The target is sulfite reductase from Thioclava, possibly a single domain of it: MARAIPAQVVSANHLIEGDAIWFTGTGWCRSIAKAQVAETPEDAQVLLAQAQSGAEAARAVSLYLAEVAITPNGPRPTHFREIYRVRSHKTHPQLHEVS

The starting binder is a nanobody, numbered sequentially along its chain: QVQLVESGGGLVQAGGSLRLSCAVSGRTEDVSFVGWFRQAPGKEREFVAGIALRSGRTYVADSAKGRFTISRDNAKNSVYLQMDSLKPEDTALYYCAAIVLESLFGSYRMPVEMYWGQGTQVTVSS

Modelled complex:
Amino acid sequence: MARAIPAQVVSANHLIEGDAIWFTGTGWCRSIAKAQVAETPEDAQVLLAQAQSGAEAARAVSLYLAEVAITPNGPRPTHFREIYRVRSHKTHPQLHEVS
Amino acid sequence: QVQLVESGGGLVQAGGSLRLSCAVSGRTEDVSFVGWFRQAPGKEREFVAGIALRSGRTYVADSAKGRFTISRDNAKNSVYLQMDSLKPEDTALYYCAAIVLESLFGSYRMPVEMYWGQGTQVTVSS
């Protein structure tokens, strides 16, 4: 059977605060569960291009595509370093103001 | 190692058309996506349209849908933005950009390299 193409999200660090952020399709947030998922390489590239737009684009640095698993509660990281990155973000609530 | 040069901007009346060109040079075989962006004075940079170079699949932002078309000429390593039914709010500096994706050892991330052109001015008068 054909191998499934991995789903991906766009992640970055906030320029000033240095913590992990994820692109939602229209802005950036601190919850990976709200990240916009790209299911093809072409959609991932469009998502990267969209992430370069808007007022907050200048505050997102070191952009990369990260593999995720799609779950009913949203995308979740699959690699242990990304799991740790998500977990570490959750322990800094005064840096987290995503509505 | 990727260079982009935009051309084709200018002054046009509302309702008119322009065709922008983005000439891509350097390590063009590594470029996976070319996109057009614009920035008007006092506004943030906005994605306008893009094309995935391996598949030829195109994407157009909602603000430009139905009016702008992106295409490419493989022989010339060029990407074109055809802009029809232009409006004064389309006035902006238009940039093209190239995405080069890199694999890290371990394969769980793909860092992104973006290369930008210098821009070409589009001015739409009423």

The site covers a target helix carrying Glu42 to Gln52, the loop after it, a strand around Leu65, and a charged patch at Arg81, Glu82 and Arg85. All structures and binding outcomes here are computed, with nothing measured in the laboratory. Each step is compared with the parent sequence, the best design up to that point.

## Step 1

With Met110 to Gln and Val112 to Ala in CDR3, does the binder hold on more tightly? The prediction says yes, and both changes stay. Gln110 keeps the backbone hydrogen bond to target Leu65 and trades packing there for a hydrogen bond to target Gln8. Ala112 still touches target Leu48, while new backbone bonds join it to target Leu63 and binder Tyr108 to target Glu67. The smaller side chain may let CDR3 lie closer along the strand.

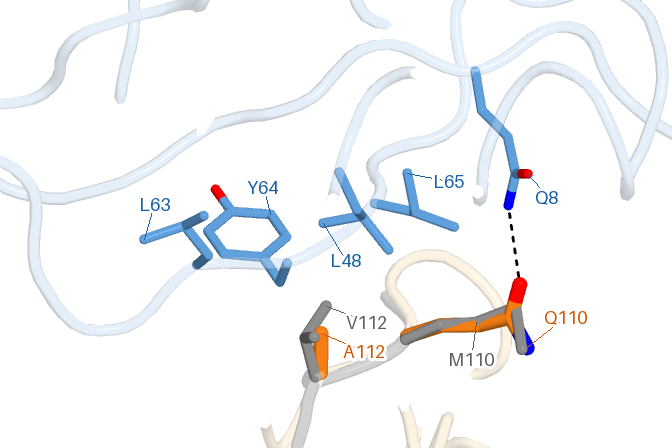
Val112 to Ala and Met110 to Gln beside target Gln8, Leu48 and Leu65, with old side chains gray, new ones orange and target residues blue. Only one of the repeated predictions is pictured each time, with dashes for its possible hydrogen bonds; some don't hold up in repeat predictions, and the text doesn't count them.

## Step 2

Suppose Leu101 becomes Asp and Tyr108 becomes Phe: would the binder be poorer? Yes, far poorer in the prediction, with no reliable pose. Leu101 normally rests against target Gln45 and Leu65, where burying a charge is probably costly. Phe108 removes only a hydroxyl, but its share is unknown.

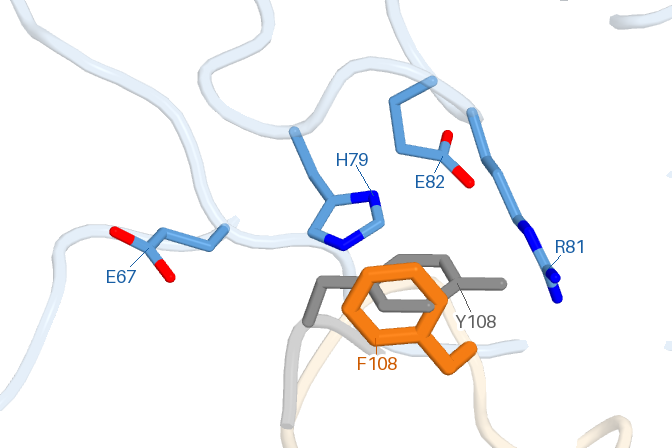
Tyr108 to Phe, laid onto the parent's pose, near target Glu67, His79, Arg81 and Glu82.

## Step 3

Would ordering Tyr59 to Leu with Pro111 to Glu give me a better binder? No, a worse one is expected. Leu59 in CDR2 still touches target Val46 but loses tyrosine's contact with target Glu42 and hydrogen bond to target Asp43. Position 111 only grazes the strand either way. Binder Phe47, Ile99 and Trp116 also lose contacts.

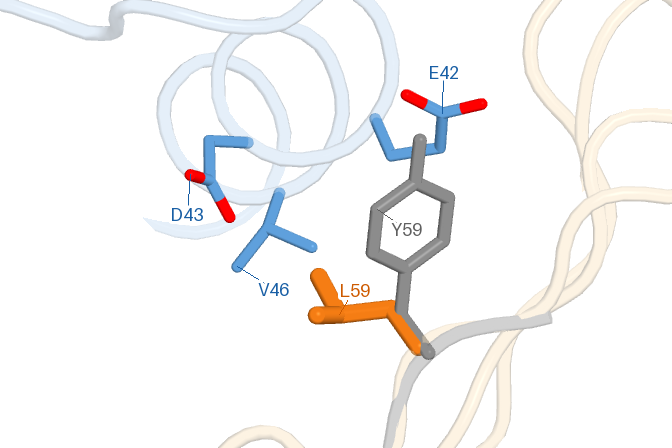
Tyr59 to Leu near target Glu42, Asp43 and Val46, with the parent laid onto the new pose.

## Step 4

Do Tyr59 to Leu, Ser107 to Ala and Tyr108 to Glu make the binder less sticky? Yes, much less by prediction, and its placement becomes uncertain. Ser107 has no stable contact to lose. Glu108 would bring negative charge near target Glu67 and Glu82, perhaps compounding the loss of Tyr59.

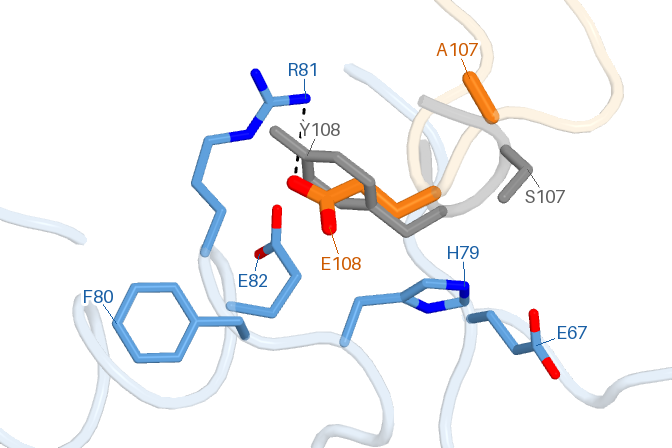
Tyr108 to Glu and Ser107 to Ala near target Glu67, His79, Arg81 and Glu82.

## Step 5

How do Ser55 to Thr, Ser107 to Thr and Tyr108 to Gly affect binding? They boost predicted binding and join the parent sequence. Thr55 keeps a hydrogen bond to target Glu42, and Thr107 brushes target His79. Gly108 gives up the ring's packing against target His79, Arg81 and Glu82 but retains the backbone bond to Glu67. The ring appears dispensable, though the contacts do not explain the gain.

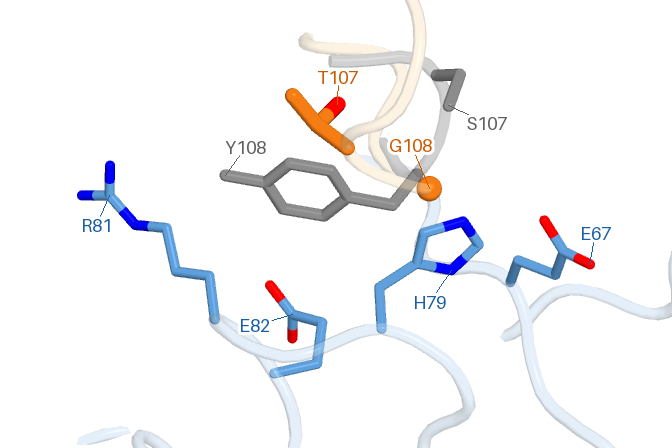
Tyr108 to Gly and Ser107 to Thr near target Glu67, His79, Arg81 and Glu82.

## Step 6

Does the variant with Tyr59 to Arg and Leu101 to Phe grip more tightly? Seemingly not; its predicted grip loosens greatly, leaving no trustworthy pose. Arginine might suit target Glu42 and Asp43, but it removes the ring lying on target Val46. Phe101 may be too bulky between target Gln45 and Leu65.

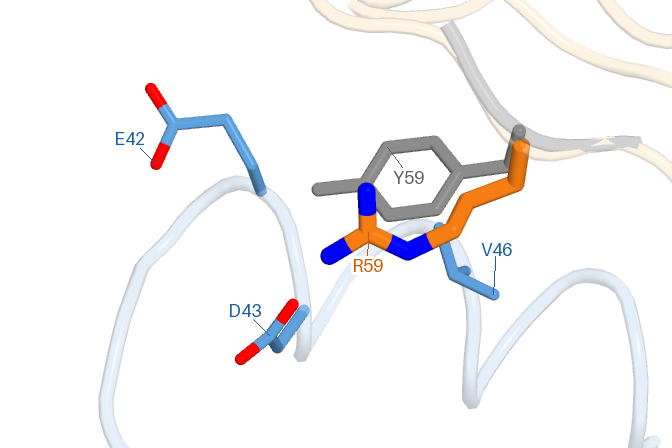
Tyr59 to Arg, laid onto the parent's pose, near target Glu42, Asp43 and Val46.

## Step 7

Suppose Arg109 becomes Ser, Gln110 becomes Leu and Ala112 becomes Val: would binding suffer? Yes, severely in the model. Ser109 loses the salt bridge to target Glu82 and hydrogen bond to target Tyr64. Leu110 cannot bond to target Gln8, and Val112 lacks the backbone bond to target Leu63. These polar links probably anchor CDR3 together.

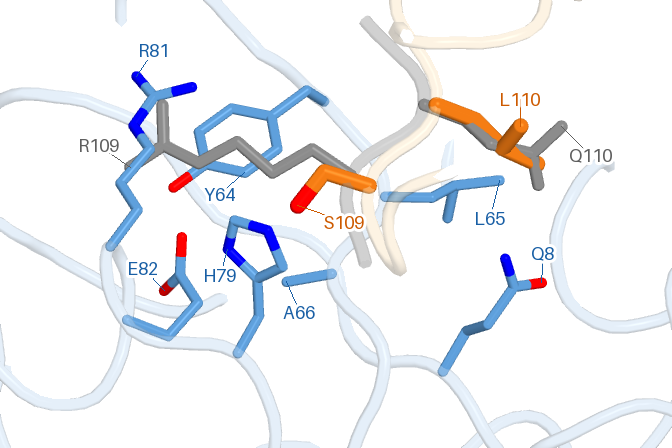
Arg109 to Ser and Gln110 to Leu near target Gln8, Tyr64, Leu65 and Glu82.

## Step 8

Would ordering Phe33 to Leu with Arg109 to Lys improve my binder? No, the prediction is far worse, without a dependable pose. Phe33 in CDR1 covers target Gln45 and Val46, and leucine offers less surface. Lysine keeps the charge but may not bridge target Tyr64 and Glu82 as arginine does.

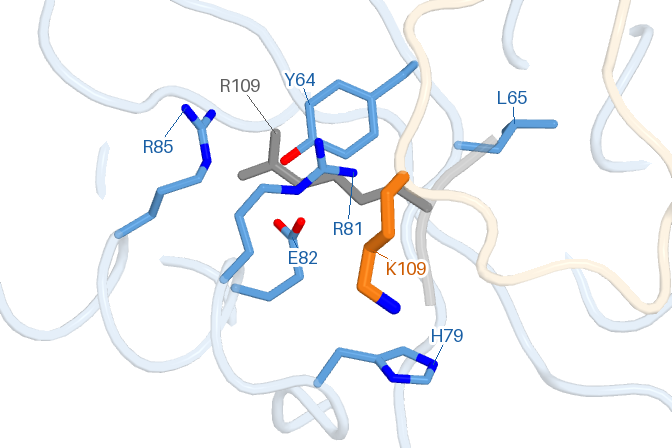
Arg109 to Lys near target Tyr64, Arg81, Glu82 and Arg85.

## Step 9

Is the binder less sticky with Ser32 to Leu and Ala52 to Leu? Yes, its expected stickiness falls sharply, and no pose is convincing. In the parent, Ser32 hydrogen-bonds to target Gln45 and Ala52 touches target Glu42. Two leucines may crowd this polar end of the helix.

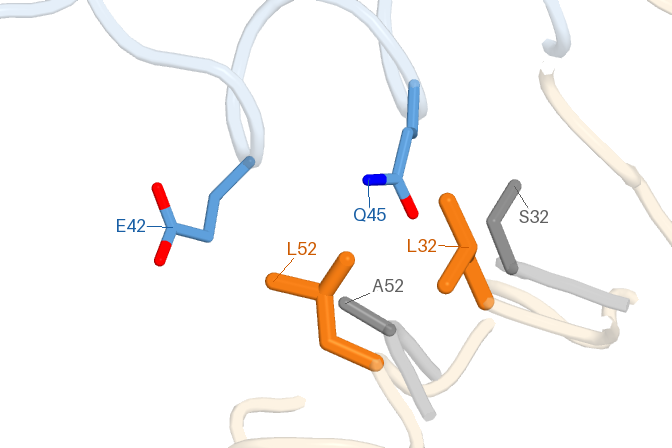
Ala52 to Leu and Ser32 to Leu near target Glu42 and Gln45.

## Step 10

What do Ser32 to Phe, Tyr59 to Ile and Thr107 to Ser do to binding? They erode predicted binding heavily. Phe32 replaces the hydrogen bond to target Gln45 with packing on Gln45 and Leu48. Ile59 leaves target Glu42, Asp43 and Val46 for Ala49 and Gln50. Ser107 gains a backbone bond to target His79, but framework Phe37 and Glu44 lose contacts, suggesting the binder shifts.

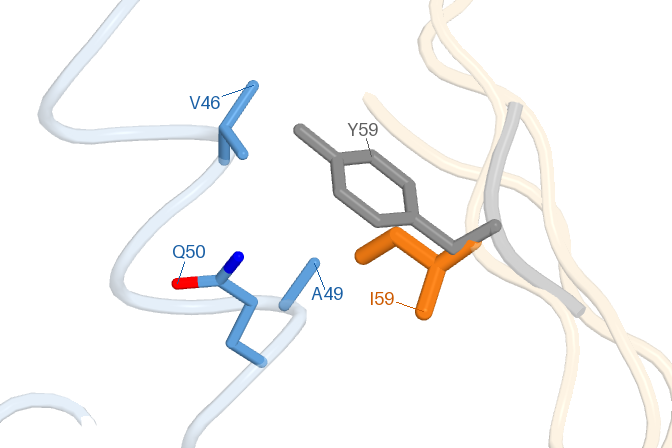
Tyr59 to Ile near target Val46, Ala49 and Gln50, with the parent laid onto the new pose.

## Step 11

With Val31 to Ile and Met114 to Ser, is the hold tighter? Seemingly yes, according to the model, and both are carried forward. Position 31 makes no lasting contact before or after. Ser114 hydrogen-bonds to target Gln52, where methionine only packed. Binder Ile99 and Leu101 gain packing on target Ala49 and Leu48 respectively, perhaps outweighing Ser32's lost bond to target Gln45.

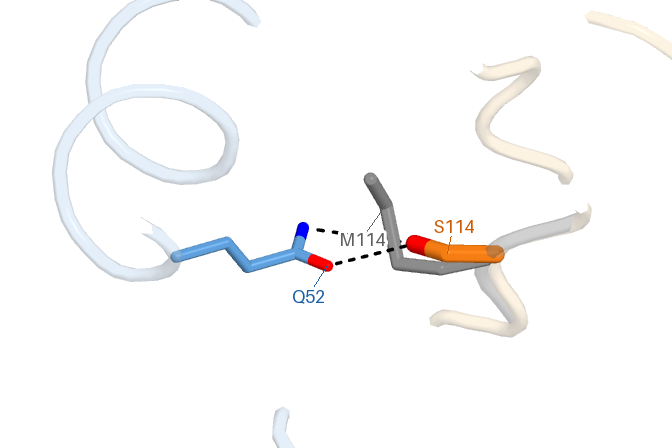
Met114 to Ser beside target Gln52.

## Step 12

Suppose Phe33 becomes Thr and Thr107 becomes Pro: is the binder poorer? Yes, it is predicted to be much poorer, with no clear pose. Threonine is probably too small to cover target Gln45, Val46 and Ala49. Thr107 hardly touches the target, but proline could distort CDR3.

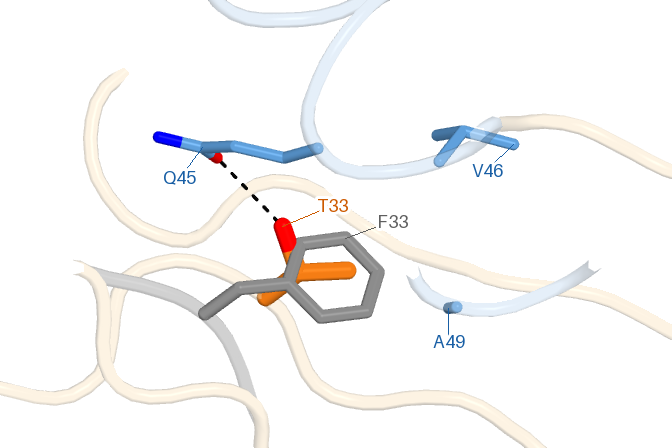
Phe33 to Thr near target Gln45, Val46 and Ala49.

## Step 13

Would ordering Thr107 to Gly, Ala112 to Ile and Ser114 to Asn get me a better binder? No, a far worse one by prediction. Gly107 remains peripheral and Asn114 still bonds to target Gln52. Ile112 packs against target Leu63 but, like valine, lacks the backbone bond to it, suggesting that branched side chains hold the strands apart. Binder Phe33, Phe37 and Thr55 also lose contacts.

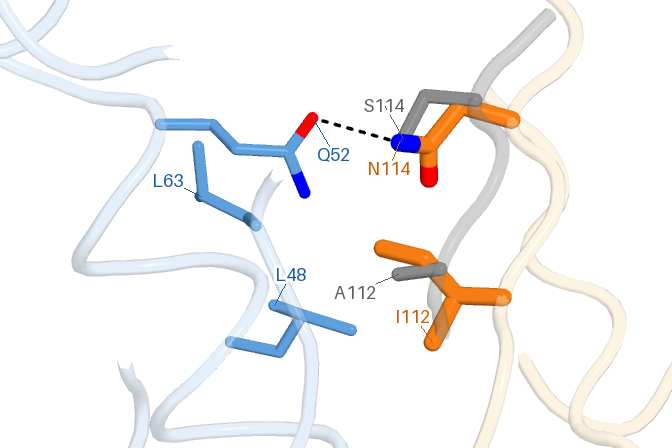
Ala112 to Ile and Ser114 to Asn near target Leu48, Gln52 and Leu63.

## Step 14

Do Phe33 to Ser and Leu101 to Trp reduce stickiness? Yes, drastically in the model, which cannot place the binder reliably. Serine removes the ring from the target helix, while tryptophan may overfill leucine's space among target Gln45, Leu48 and Leu65.

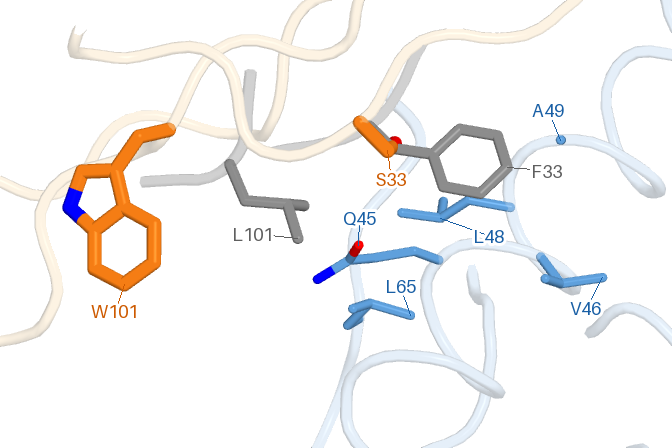
Phe33 to Ser and Leu101 to Trp, laid onto the parent's pose, near target Gln45, Val46, Leu48, Ala49 and Leu65.

## Step 15

How does Phe33 to Thr with Gly108 to Val alter binding? Predicted binding drops steeply, and the pose is uncertain. The ring over target Val46 and Ala49 is again missing, and valine may disturb position 108's backbone bond to target Glu67.

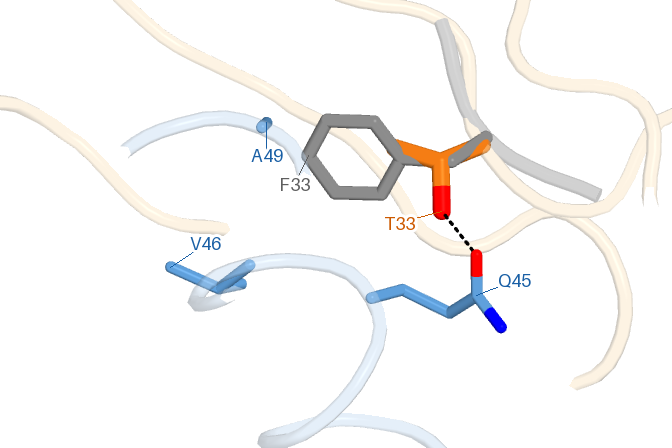
Phe33 to Thr near target Gln45, Val46 and Ala49.

## Step 16

Does the binder cling more tightly with Ser32 to Gly and Tyr59 to His? Seemingly not; its modelled grip is far looser. Gly32 still skims target Gln45 and His59 still touches target Val46. Only binder Leu101's contact with target Leu48 disappears, which hardly explains so large a drop.

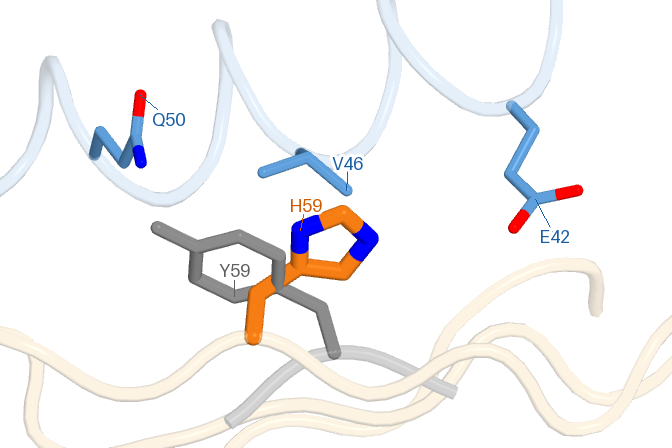
Tyr59 to His near target Glu42, Val46 and Gln50.

## Step 17

Suppose Ala52 becomes Val, Arg57 becomes Lys and Ser114 becomes Phe: would the binder be poorer? No, it is predicted to be about as good, and the parent sequence stays. Val52 and Lys57 still touch target Glu42. Phe114 exchanges the bond to target Gln52 for packing on Leu48, Gln52 and Leu63. Binder Ser32 and Arg45 gain hydrogen bonds while Thr55 loses one, so the trades may balance.

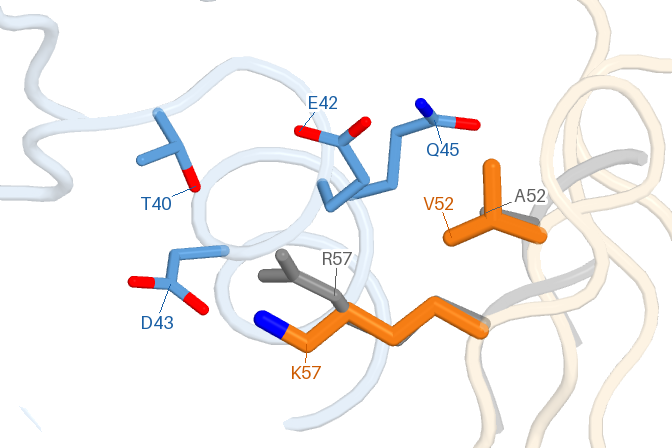
Arg57 to Lys and Ala52 to Val near target Thr40, Glu42, Asp43 and Gln45.

The best design combines steps 1, 5 and 11, and is predicted to bind far better than the start, with a confidently modelled interface: QVQLVESGGGLVQAGGSLRLSCAVSGRTEDISFVGWFRQAPGKEREFVAGIALRTGRTYVADSAKGRFTISRDNAKNSVYLQMDSLKPEDTALYYCAAIVLESLFGTGRQPAESYWGQGTQVTVSS

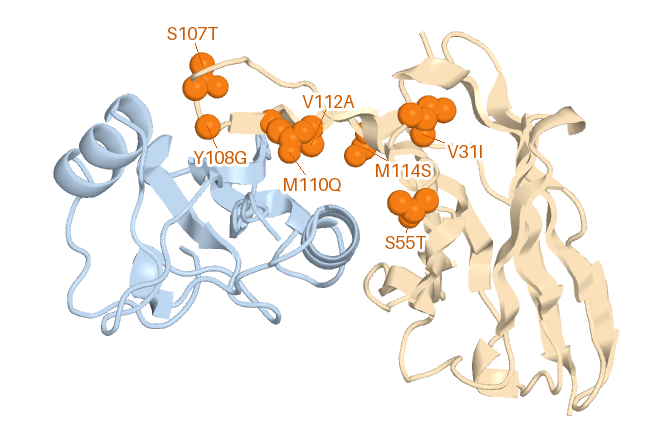
The final complex, with the target pale blue, the binder pale orange and side chains that differ from the start as orange spheres.

What does this target want? Changes always come in groups, so single-position lessons are inferences. The predictions favor hydrophobic cover on the target helix from binder Phe33, Tyr59, Ile99 and Leu101, with framework Phe37, Glu44, Arg45, Phe47 and Trp116 holding its end and the following loop. They favor CDR3 backbone bonds to target Leu63, Leu65 and Glu67, with small residues at binder positions 108 and 112, Gln110 reaching target Gln8, and Arg109 paired with target Glu82. Binder position 114 appears to accept serine or an aromatic ring.

The predictions disfavor shrinking binder Phe33, replacing Tyr59 or Arg109, putting charge or extra bulk at 101, and placing large side chains at 32 or branched ones at 112.